Review of minibinder variants against a flavin reductase like protein

The binder covers a surface of mixed helices, strands and loops on its target, a flavin reductase like domain-containing protein from Spirochaetota. It is a three-helix minibinder of 69 residues, and it meets this surface mainly through its third helix and C-terminus. All structures and binding outcomes described here are computed, not measured.

Target sequence: MYVDVPIELLQMNPFTAIGNDGFLITAGNSEKFNTMTASWGSMGVLWGRNILTLYVRGSRYTHQFLEQGEGFTVSFFPPDMKDRLLWCGQHSGRDHDKITETGLTVSSLVGPDGSERVTFNQASLVFSCTKAAALPLAKEAFLLPKIDSFYQDGDFHTMYIGFIDSILSNQ

Starting binder: SQEEEDKKLKEKLLKLLDEVEKQFYAKGGHADESIEDFEEASKYIRETLETNVKEAEDLFYRLMFNLID

Modelled complex:
């Protein structure tokens, strides 16, 4: 059962939760959604709001869902789900029914704008977000030469900034 | 037992790491710094497997997640 978590009571280390545990980015609604695994991102404050930032390469199927929608979810999972998260990151929703392949079960949320958002019953912590900005990364902005090595094929990330509307814990 | 579970996990992780290295080099990890970062991470995981299999598992998933980002 999901319960709302006030931001002041959030207990997580974003460096390990994001970088080590990974998460699912999900965009779309229950009739048409896509999800992908990621492990790059941040949590902070911008424009007077609590935010998440996400990085999604233009080639990823989920990118078009994020571009078309107004909201998204970020879902963290218990440690025994890491193999399933890795599988989701290695396969495209274009070619695979990720829900059937991983045993995830869909859950729905409603954003403050009335939009439907999708997460999964197996998630332990869910961030429901309004998309506030989409900022394609450009080679010209990189100040350290070694960053070029992540983009030699020209497949740049878009940085998505989301306002955190709610945080749900599954306890 | 925990020792048996750790041994099975170590064997699994070594096999997976071998496969990932094979795929990484086959695709051409062409950037010099990208290759060095991958090789350093892989080496550290293999060394960590000798002393702390759970930490090595965490490092392995961090490496794998970085490759898909």
């Amino acid at each position: 059962m999901y319960v709302d978590v006030p931001i002041e009571l959030l207990q997580m280390n974003p460096f390990t939760a994001i970088g080590n545990d990974g998460f699912l980015i999900t965009a779309g609604n229950s009739e048409k959604f896509n999800t992908m695994t990621a492990s790059w991102g941040s949590m902070g404050v911008l424009w007077g709001r609590n935010i998440l930032t996400l990085y999604v390469r233009g080639s990823r199927y989920t990118h078009q869902f994020l571009e078309q929608g107004e909201g998204f979810t970020v879902s963290f999972f218990p440690p025994d789900m890491k193999d399933r998260l890795l599988w989701c990151g290695q396969h495209s929703g274009r070619d695979h029914d990720k829900i059937t392949e991983t045993g995830l079960t869909v859950s729905s949320l409603v954003g403050p704008d009335g939009s439907e958002r999708v997460t999964f019953n197996q998630a332990s912590l869910v961030f429901s977000c309004t998309k506030a900005a989409a900022l394609p990364l450009a080679k010209e902005a990189f100040l350290l030469p070694k960053i070029d090595s992540f983009y030699q094929d020209g497949d740049f990330h878009t940085m998505y900034i989301g306002f955190i509307d709610s945080i749900l814990s599954n306890q | 037992s925990q020792e048996e579970e750790d041994k099975k996990l170590k064997e699994k992780l070594l096999k997976l790491l071998d496969e990932v290295e094979k795929q990484f080099y086959a695709k051409g990890g062409h950037a010099d710094e990208s290759i060095e970062d991958f090789e350093e991470a892989s080496k550290y995981i293999r060394e960590t497997l000798e002393t702390n299999v759970k930490e090595a598992e965490d490092l392995f998933y961090r490496l794998m997640f970085n490759l898909i980002d």

Every mutation is in the binder. Each variant is made from, and compared with, the best design so far, called the parent.

Variant 1. Ala31→Thr leaves computed binding about the same. In the binder loop before helix 2, alanine only grazes target Gln152, while the larger threonine rests against both Gln152 and Ser149. Elsewhere, binder Asn66 loses its packing against target Trp40. The added loop contact brings no net benefit, and the starting design remains the parent.

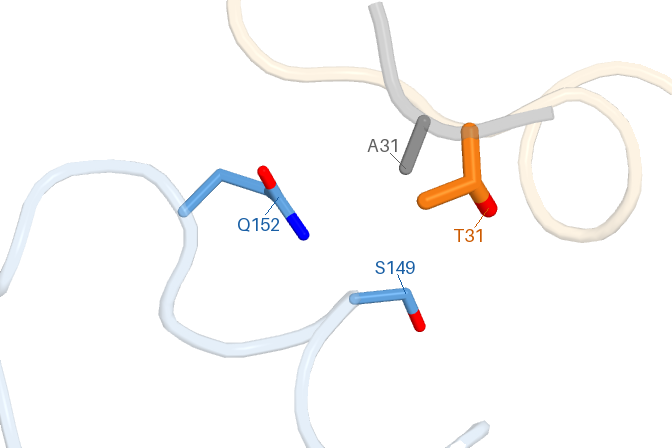
Ala31→Thr beside target Ser149 and Gln152, with the old side chain in gray, the new one in orange and target residues in blue. Dashes in these pictures mark polar contacts in a single prediction; the description keeps to bonds found in a majority of the models.

Variant 2. Phe65→Asn/Asn66→Trp scores far below the parent and is dropped. On helix 3, the parent's Phe65 lies among target Asn20, Asp21, Gly22, Thr37, Ser39, Leu85 and Leu86, and its Asn66 hydrogen-bonds to and leans on target Trp40. The variant cannot be placed reliably. A small amide probably fills the ring's space poorly, and tryptophan may crowd the neighboring site, but these effects cannot be separated.

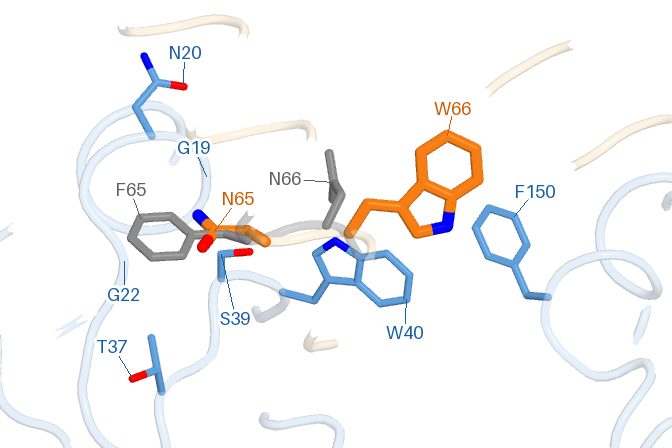
Phe65→Asn/Asn66→Trp with target residues including Asn20, Thr37, Ser39 and Trp40.

Variant 3. With Asp58→Ala/Phe65→Arg, computed binding goes down sharply, and the parent stays. No dependable bound arrangement emerges, so any explanation rests on the old helix 3 contacts. Alanine cannot make the salt bridge from binder Asp58 to target Lys82, and arginine would bring a charge into the partly nonpolar site that holds binder Phe65. Either could contribute.

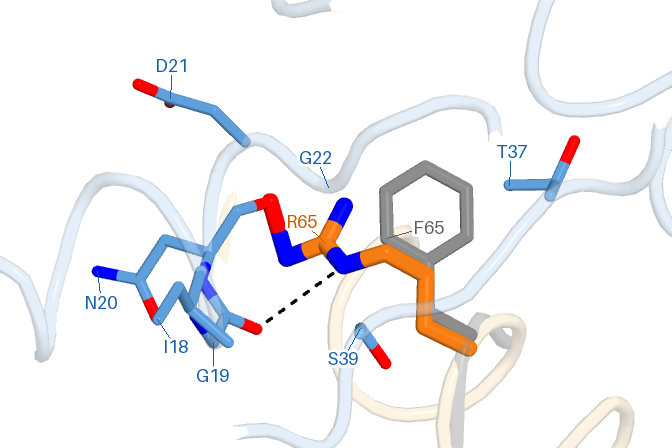
Phe65→Arg with target residues including Asn20, Asp21, Gly22, Thr37 and Ser39.

Variant 4. Met64→Tyr scores about level with the parent and is not kept. On helix 3, methionine lies against target Leu86, whereas tyrosine rests on target Gln90 and hydrogen-bonds to the backbone of Gly89 and Gln90. Among other shifts, binder Glu33 gains a salt bridge to target Lys146, and binder Phe65 loses contact with Leu86. New polar contacts may simply offset lost nonpolar packing.

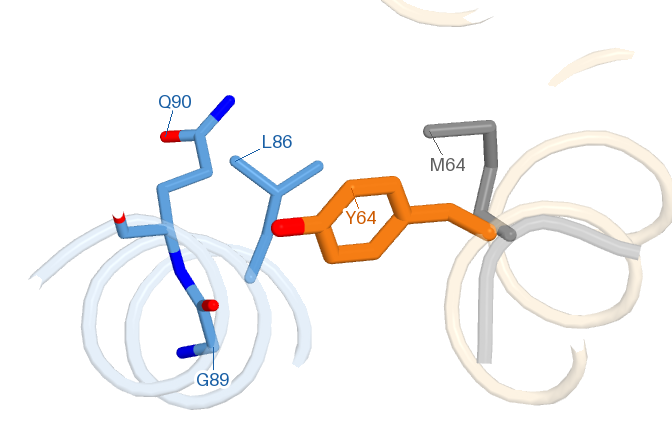
Met64→Tyr beside target Leu86, Gly89 and Gln90.

Variant 5. Computed binding goes up with Ser34→Arg/Asp69→Asn, which becomes the parent. On helix 2, serine has no steady partner, while arginine reaches target Phe150, although it sits near the like charge of target Arg57. At the binder's C-terminus, asparagine keeps aspartate's hydrogen bonds to target Ser39, Arg57 and His157, loses packing against Ala38 and adds a bond to the Trp40 backbone. An amide can donate hydrogen bonds where a carboxylate only accepts them, which may suit this target loop, though neither mutation is tested alone.

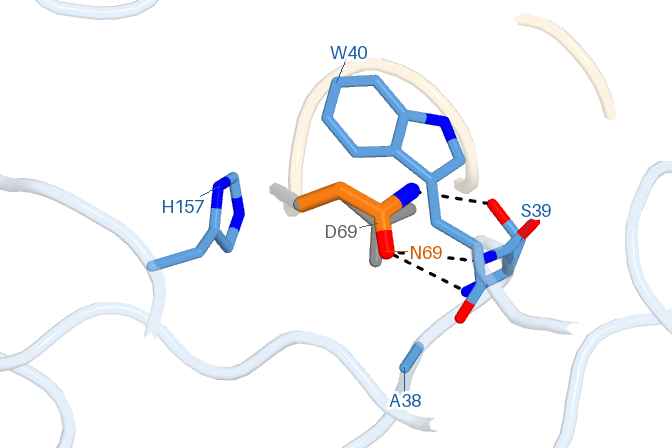
Asp69→Asn beside target Ala38, Ser39, Trp40 and His157.

Variant 6. Ile68→Ser/Asn69→Val is expected to hurt badly and is discarded. In the parent, Ile68 ends helix 3 against target Thr37 and Gly89, and Asn69 hydrogen-bonds to target Ser39 and Trp40. The variant has no trustworthy placement. It makes a nonpolar position polar and a polar one nonpolar, plausibly sacrificing both packing and side-chain hydrogen bonds.

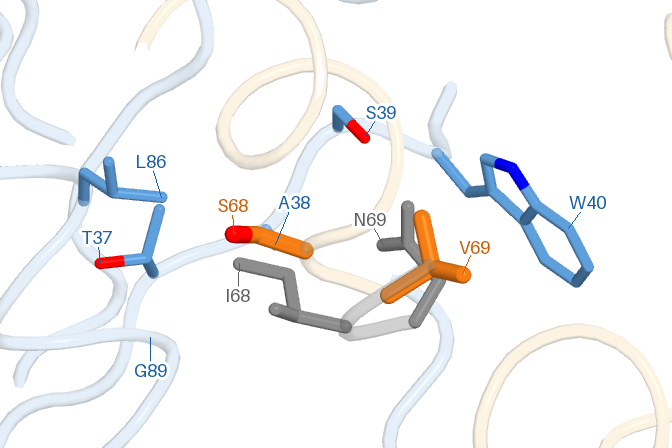
Ile68→Ser/Asn69→Val with target residues including Thr37, Ser39, Trp40 and Gly89.

Variant 7. Tyr61→Arg/Asn69→Gln scores far below the parent, which is retained. Binder Tyr61, on helix 3, normally lies across target Lys82, Asp83 and Leu86, but the variant's contacts are too uncertain to read. Arginine would replace a flat ring with a positive charge near Lys82, and the longer glutamine may fit less well beside target Ser39 and Trp40.

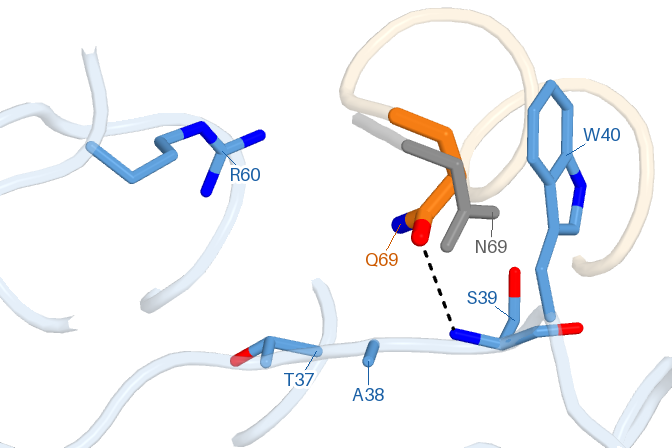
Asn69→Gln with target Thr37, Ala38, Ser39, Trp40 and Arg60.

Variant 8. Ala31→Lys makes no appreciable difference to computed binding, so alanine stays. Despite its length and charge, lysine only brushes target Gln152, as alanine does, while binder Phe65 loses its contact with target Gly22. Together with variant 1, this suggests a tolerant loop position at the edge of the interface.

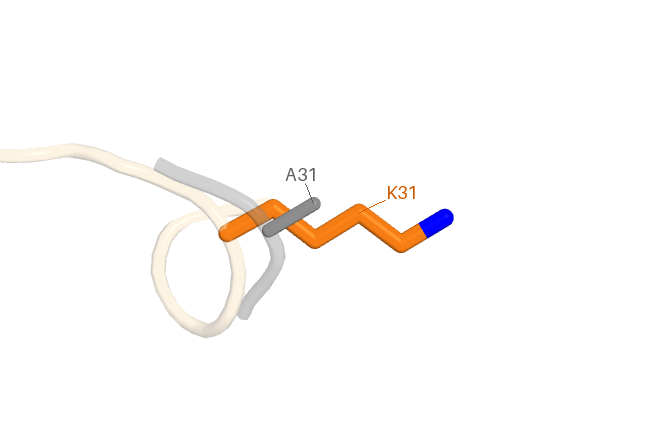
Ala31→Lys, with no target residue near enough to be drawn.

Variant 9. With Arg34→Gln/Arg62→Gln, computed binding is essentially unchanged, and neither mutation is carried forward. Binder Gln34 gives up the packing against target Phe150, but removes the like charge near Arg57 and hydrogen-bonds to the Ser149 backbone. On helix 3, Gln62 lies against target Asn20 just as arginine does. Neither positive charge appears essential.

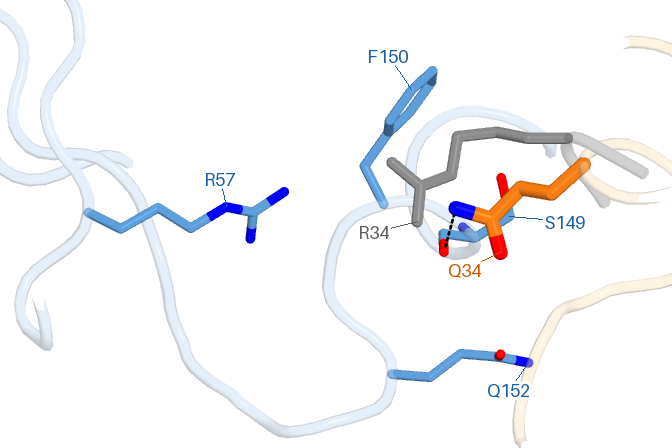
Arg34→Gln beside target Arg57, Ser149, Phe150 and Gln152.

Variant 10. Computed binding goes down with Tyr61→Ile/Ile68→Leu, and the parent stands. Binder Ile61 still touches target Lys82 but no longer covers Asp83 or Leu86. Binder Leu68 keeps the backbone hydrogen bond to target Arg60 and the contact with Gly89, while trading Thr37 for Gln90. Binder Phe65 also loses its backbone bond to target Ser39. Reduced coverage at position 61 is a plausible cause, though the altered branching at 68 may matter too.

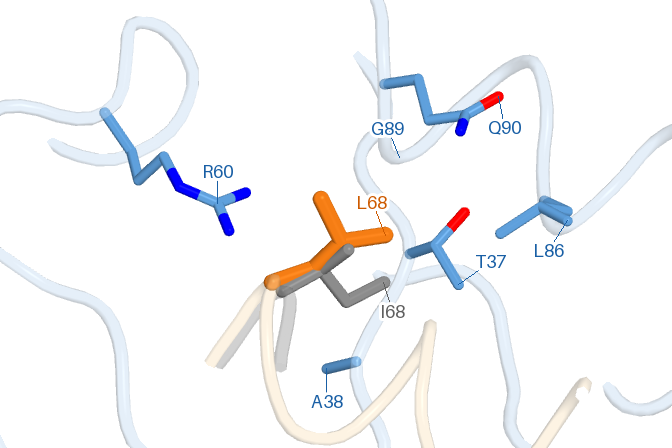
Ile68→Leu with target residues including Thr37, Arg60, Gly89 and Gln90.

Variant 11. Arg34→Val/Phe60→Trp is expected neither to help nor to hurt, and is set aside. Valine touches target Ser149 in place of Phe150. On helix 3, tryptophan settles against target Leu86, which phenylalanine scarcely reaches. Binder Tyr61 gains a hydrogen bond to target Asp83, while the salt bridge from binder Asp58 to target Lys82 disappears. These exchanges may cancel, or each may count for little.

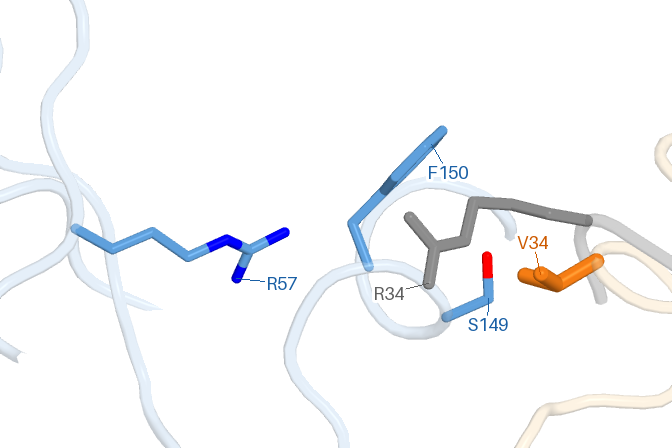
Arg34→Val beside target Arg57, Ser149 and Phe150.

Variant 12. Asp58→Leu/Tyr61→Phe scores below the parent and is not kept. Leucine forfeits the salt bridge and hardly reaches target Lys82, while phenylalanine preserves the ring's contacts with target Lys82, Asp83 and Leu86. The bridge is the visible loss, yet variant 11 loses it at no net cost. A poorly buried leucine or the missing hydroxyl may contribute, but the contacts do not settle the cause.

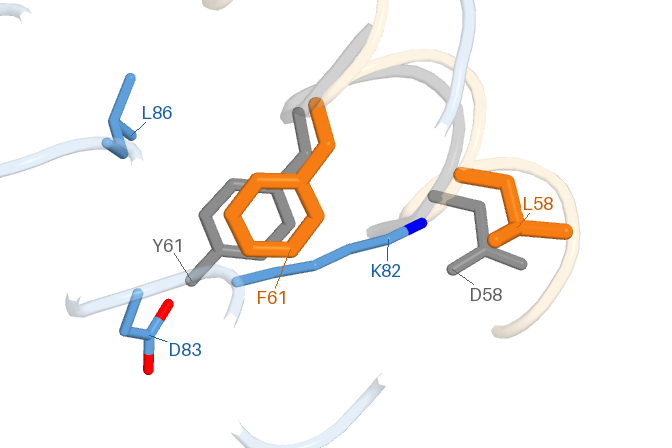
Asp58→Leu/Tyr61→Phe beside target Lys82, Asp83 and Leu86.

Variant 13. Computed binding holds about steady with Ala31→Ser/Arg34→Leu, leaving the parent in place. Binder Ser31 rests against target Ser149, while Leu34 has no lasting partner, shedding both the contact with target Phe150 and the like charge near Arg57. Glutamine, valine and leucine have each replaced Arg34 in neutral pairs, which suggests that this position is permissive.

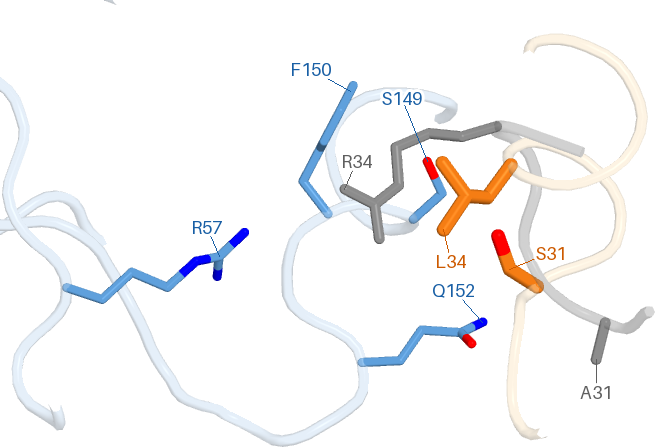
Ala31→Ser/Arg34→Leu with target Arg57, Ser149, Phe150 and Gln152.

Variant 14. Tyr61→Trp/Met64→Ala scores above the parent, and both mutations are carried forward. Tryptophan covers target Lys82, Asp83 and Leu86 as tyrosine does, and alanine, a helical turn away, still touches Leu86. Binder Gln23 on helix 1 gains a hydrogen bond to target Gln90, and binder Glu33 and Arg34 reach target Gln152 and Ser149 respectively, while the salt bridge from binder Asp58 is lost. A broader ring with a smaller neighbor may let the binder seat more closely, but the credit belongs to the pair.

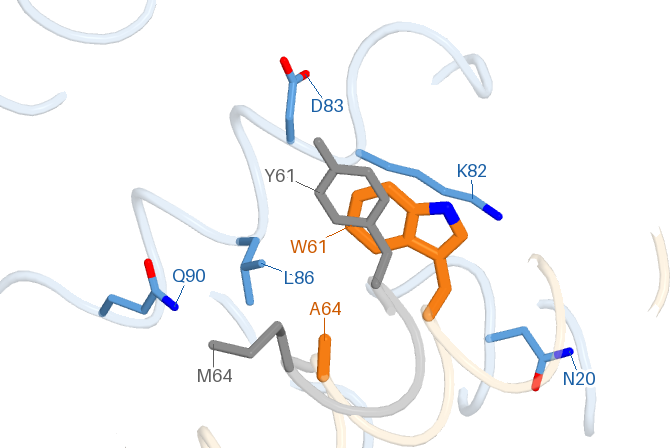
Tyr61→Trp/Met64→Ala with target Asn20, Lys82, Asp83, Leu86 and Gln90.

Variant 15. Arg34→Ala/Asn69→Gln is expected to hurt and is dropped. Alanine loses touch with target Ser149 and Phe150. Glutamine keeps the hydrogen bonds to target Arg57, His157 and the Ser39 backbone, but loses those to the Ser39 side chain and Trp40 backbone. Given the earlier tolerance at position 34, the longer amide is the likelier cause. Gln69 does allow a defined complex here, hinting that Arg61 contributes to the larger fall in variant 7.

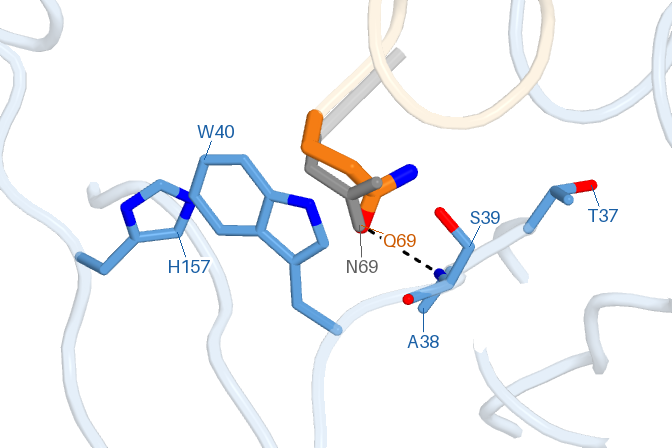
Asn69→Gln with target Thr37, Ala38, Ser39, Trp40 and His157.

Variant 16. With Ala31→Asp/Phe65→Ile, computed binding goes down steeply, and the parent is kept. Aspartate, like alanine, only skims target Gln152. Isoleucine retains the backbone hydrogen bond to target Ser39 and rests against that residue, but loses the ring's contacts with target Asn20, Asp21, Thr37, Lys82, Leu85 and Leu86. Binder Arg62 also loses its hydrogen bond to Asn20. The short, branched side chain probably cannot span this site, although an effect of the new charge at 31 is not excluded.

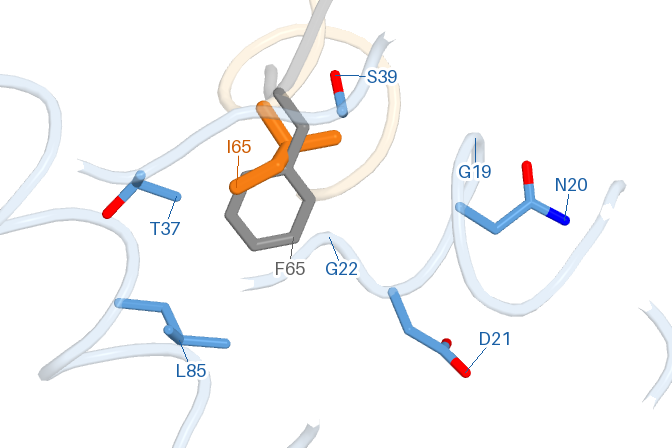
Phe65→Ile with target residues including Asn20, Asp21, Thr37, Ser39 and Leu85.

Variant 17. Asp32→Gln is expected to help and becomes the parent. On helix 2, aspartate makes only glancing contact with target Gln152, and glutamine has no steady partner, so direct contacts do not explain the gain. Nearby, binder Ala31 now rests on target Ser149 and binder Arg34 hydrogen-bonds to it, while binder Glu33 leaves Gln152. Removing the charge may adjust how the start of this helix sits.

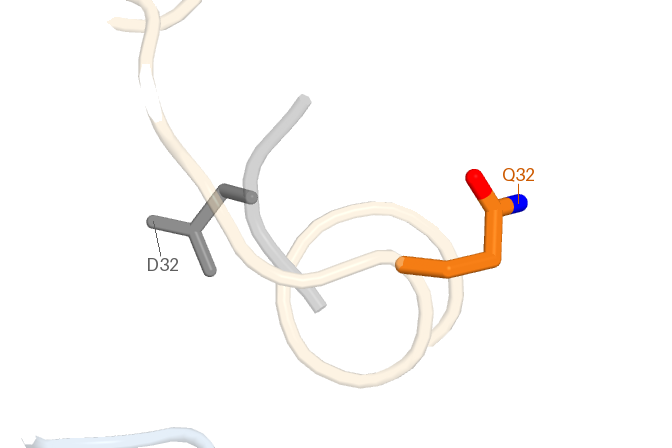
Asp32→Gln, with the old binder laid onto the new pose and no target residue near enough to be drawn.

Variant 17 is the best design overall, and its predicted binding scores far above that of the starting binder. It carries Asp32→Gln/Ser34→Arg/Tyr61→Trp/Met64→Ala/Asp69→Asn, and its interface is modelled with confidence.

Final binder: SQEEEDKKLKEKLLKLLDEVEKQFYAKGGHAQERIEDFEEASKYIRETLETNVKEAEDLFWRLAFNLIN

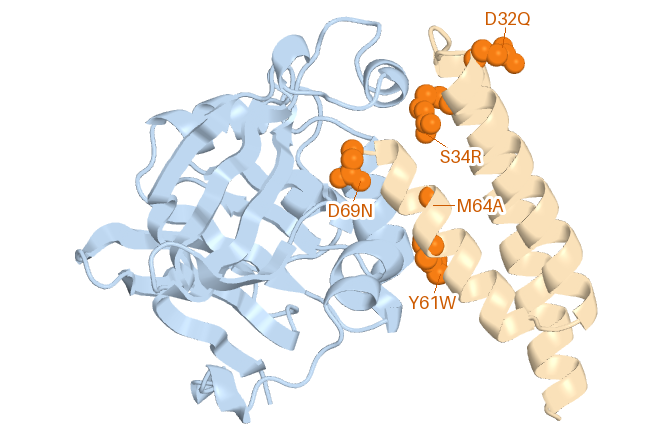
The whole final complex, with the target in pale blue, the binder in pale orange and side chains that differ from the start as orange spheres.

The predictions favor an interface carried by binder positions 61, 65, 68 and 69. At 65 they favor phenylalanine, whose ring spans the space between target Asn20, Thr37, Leu85 and Leu86. At 61 they favor a broad aromatic over target Lys82, Asp83 and Leu86, with tryptophan doing best when paired with alanine at 64. Isoleucine suits 68, against target Thr37 and Gly89. The short amide of asparagine suits 69, where it hydrogen-bonds to target Ser39 and Trp40 while its backbone engages Arg57 and His157. All of these preferences are inferred from paired mutations.

At the edge near target Ser149, binder positions 31 and 34 accept varied side chains, and glutamine is favored over aspartate at 32, apparently indirectly. Added contacts at 31, 60 or 64 do not necessarily raise computed binding. The predictions argue against replacing the ring at 65 or 61 with a charged or smaller nonaromatic side chain, making 68 small and polar, and making 69 longer or nonpolar.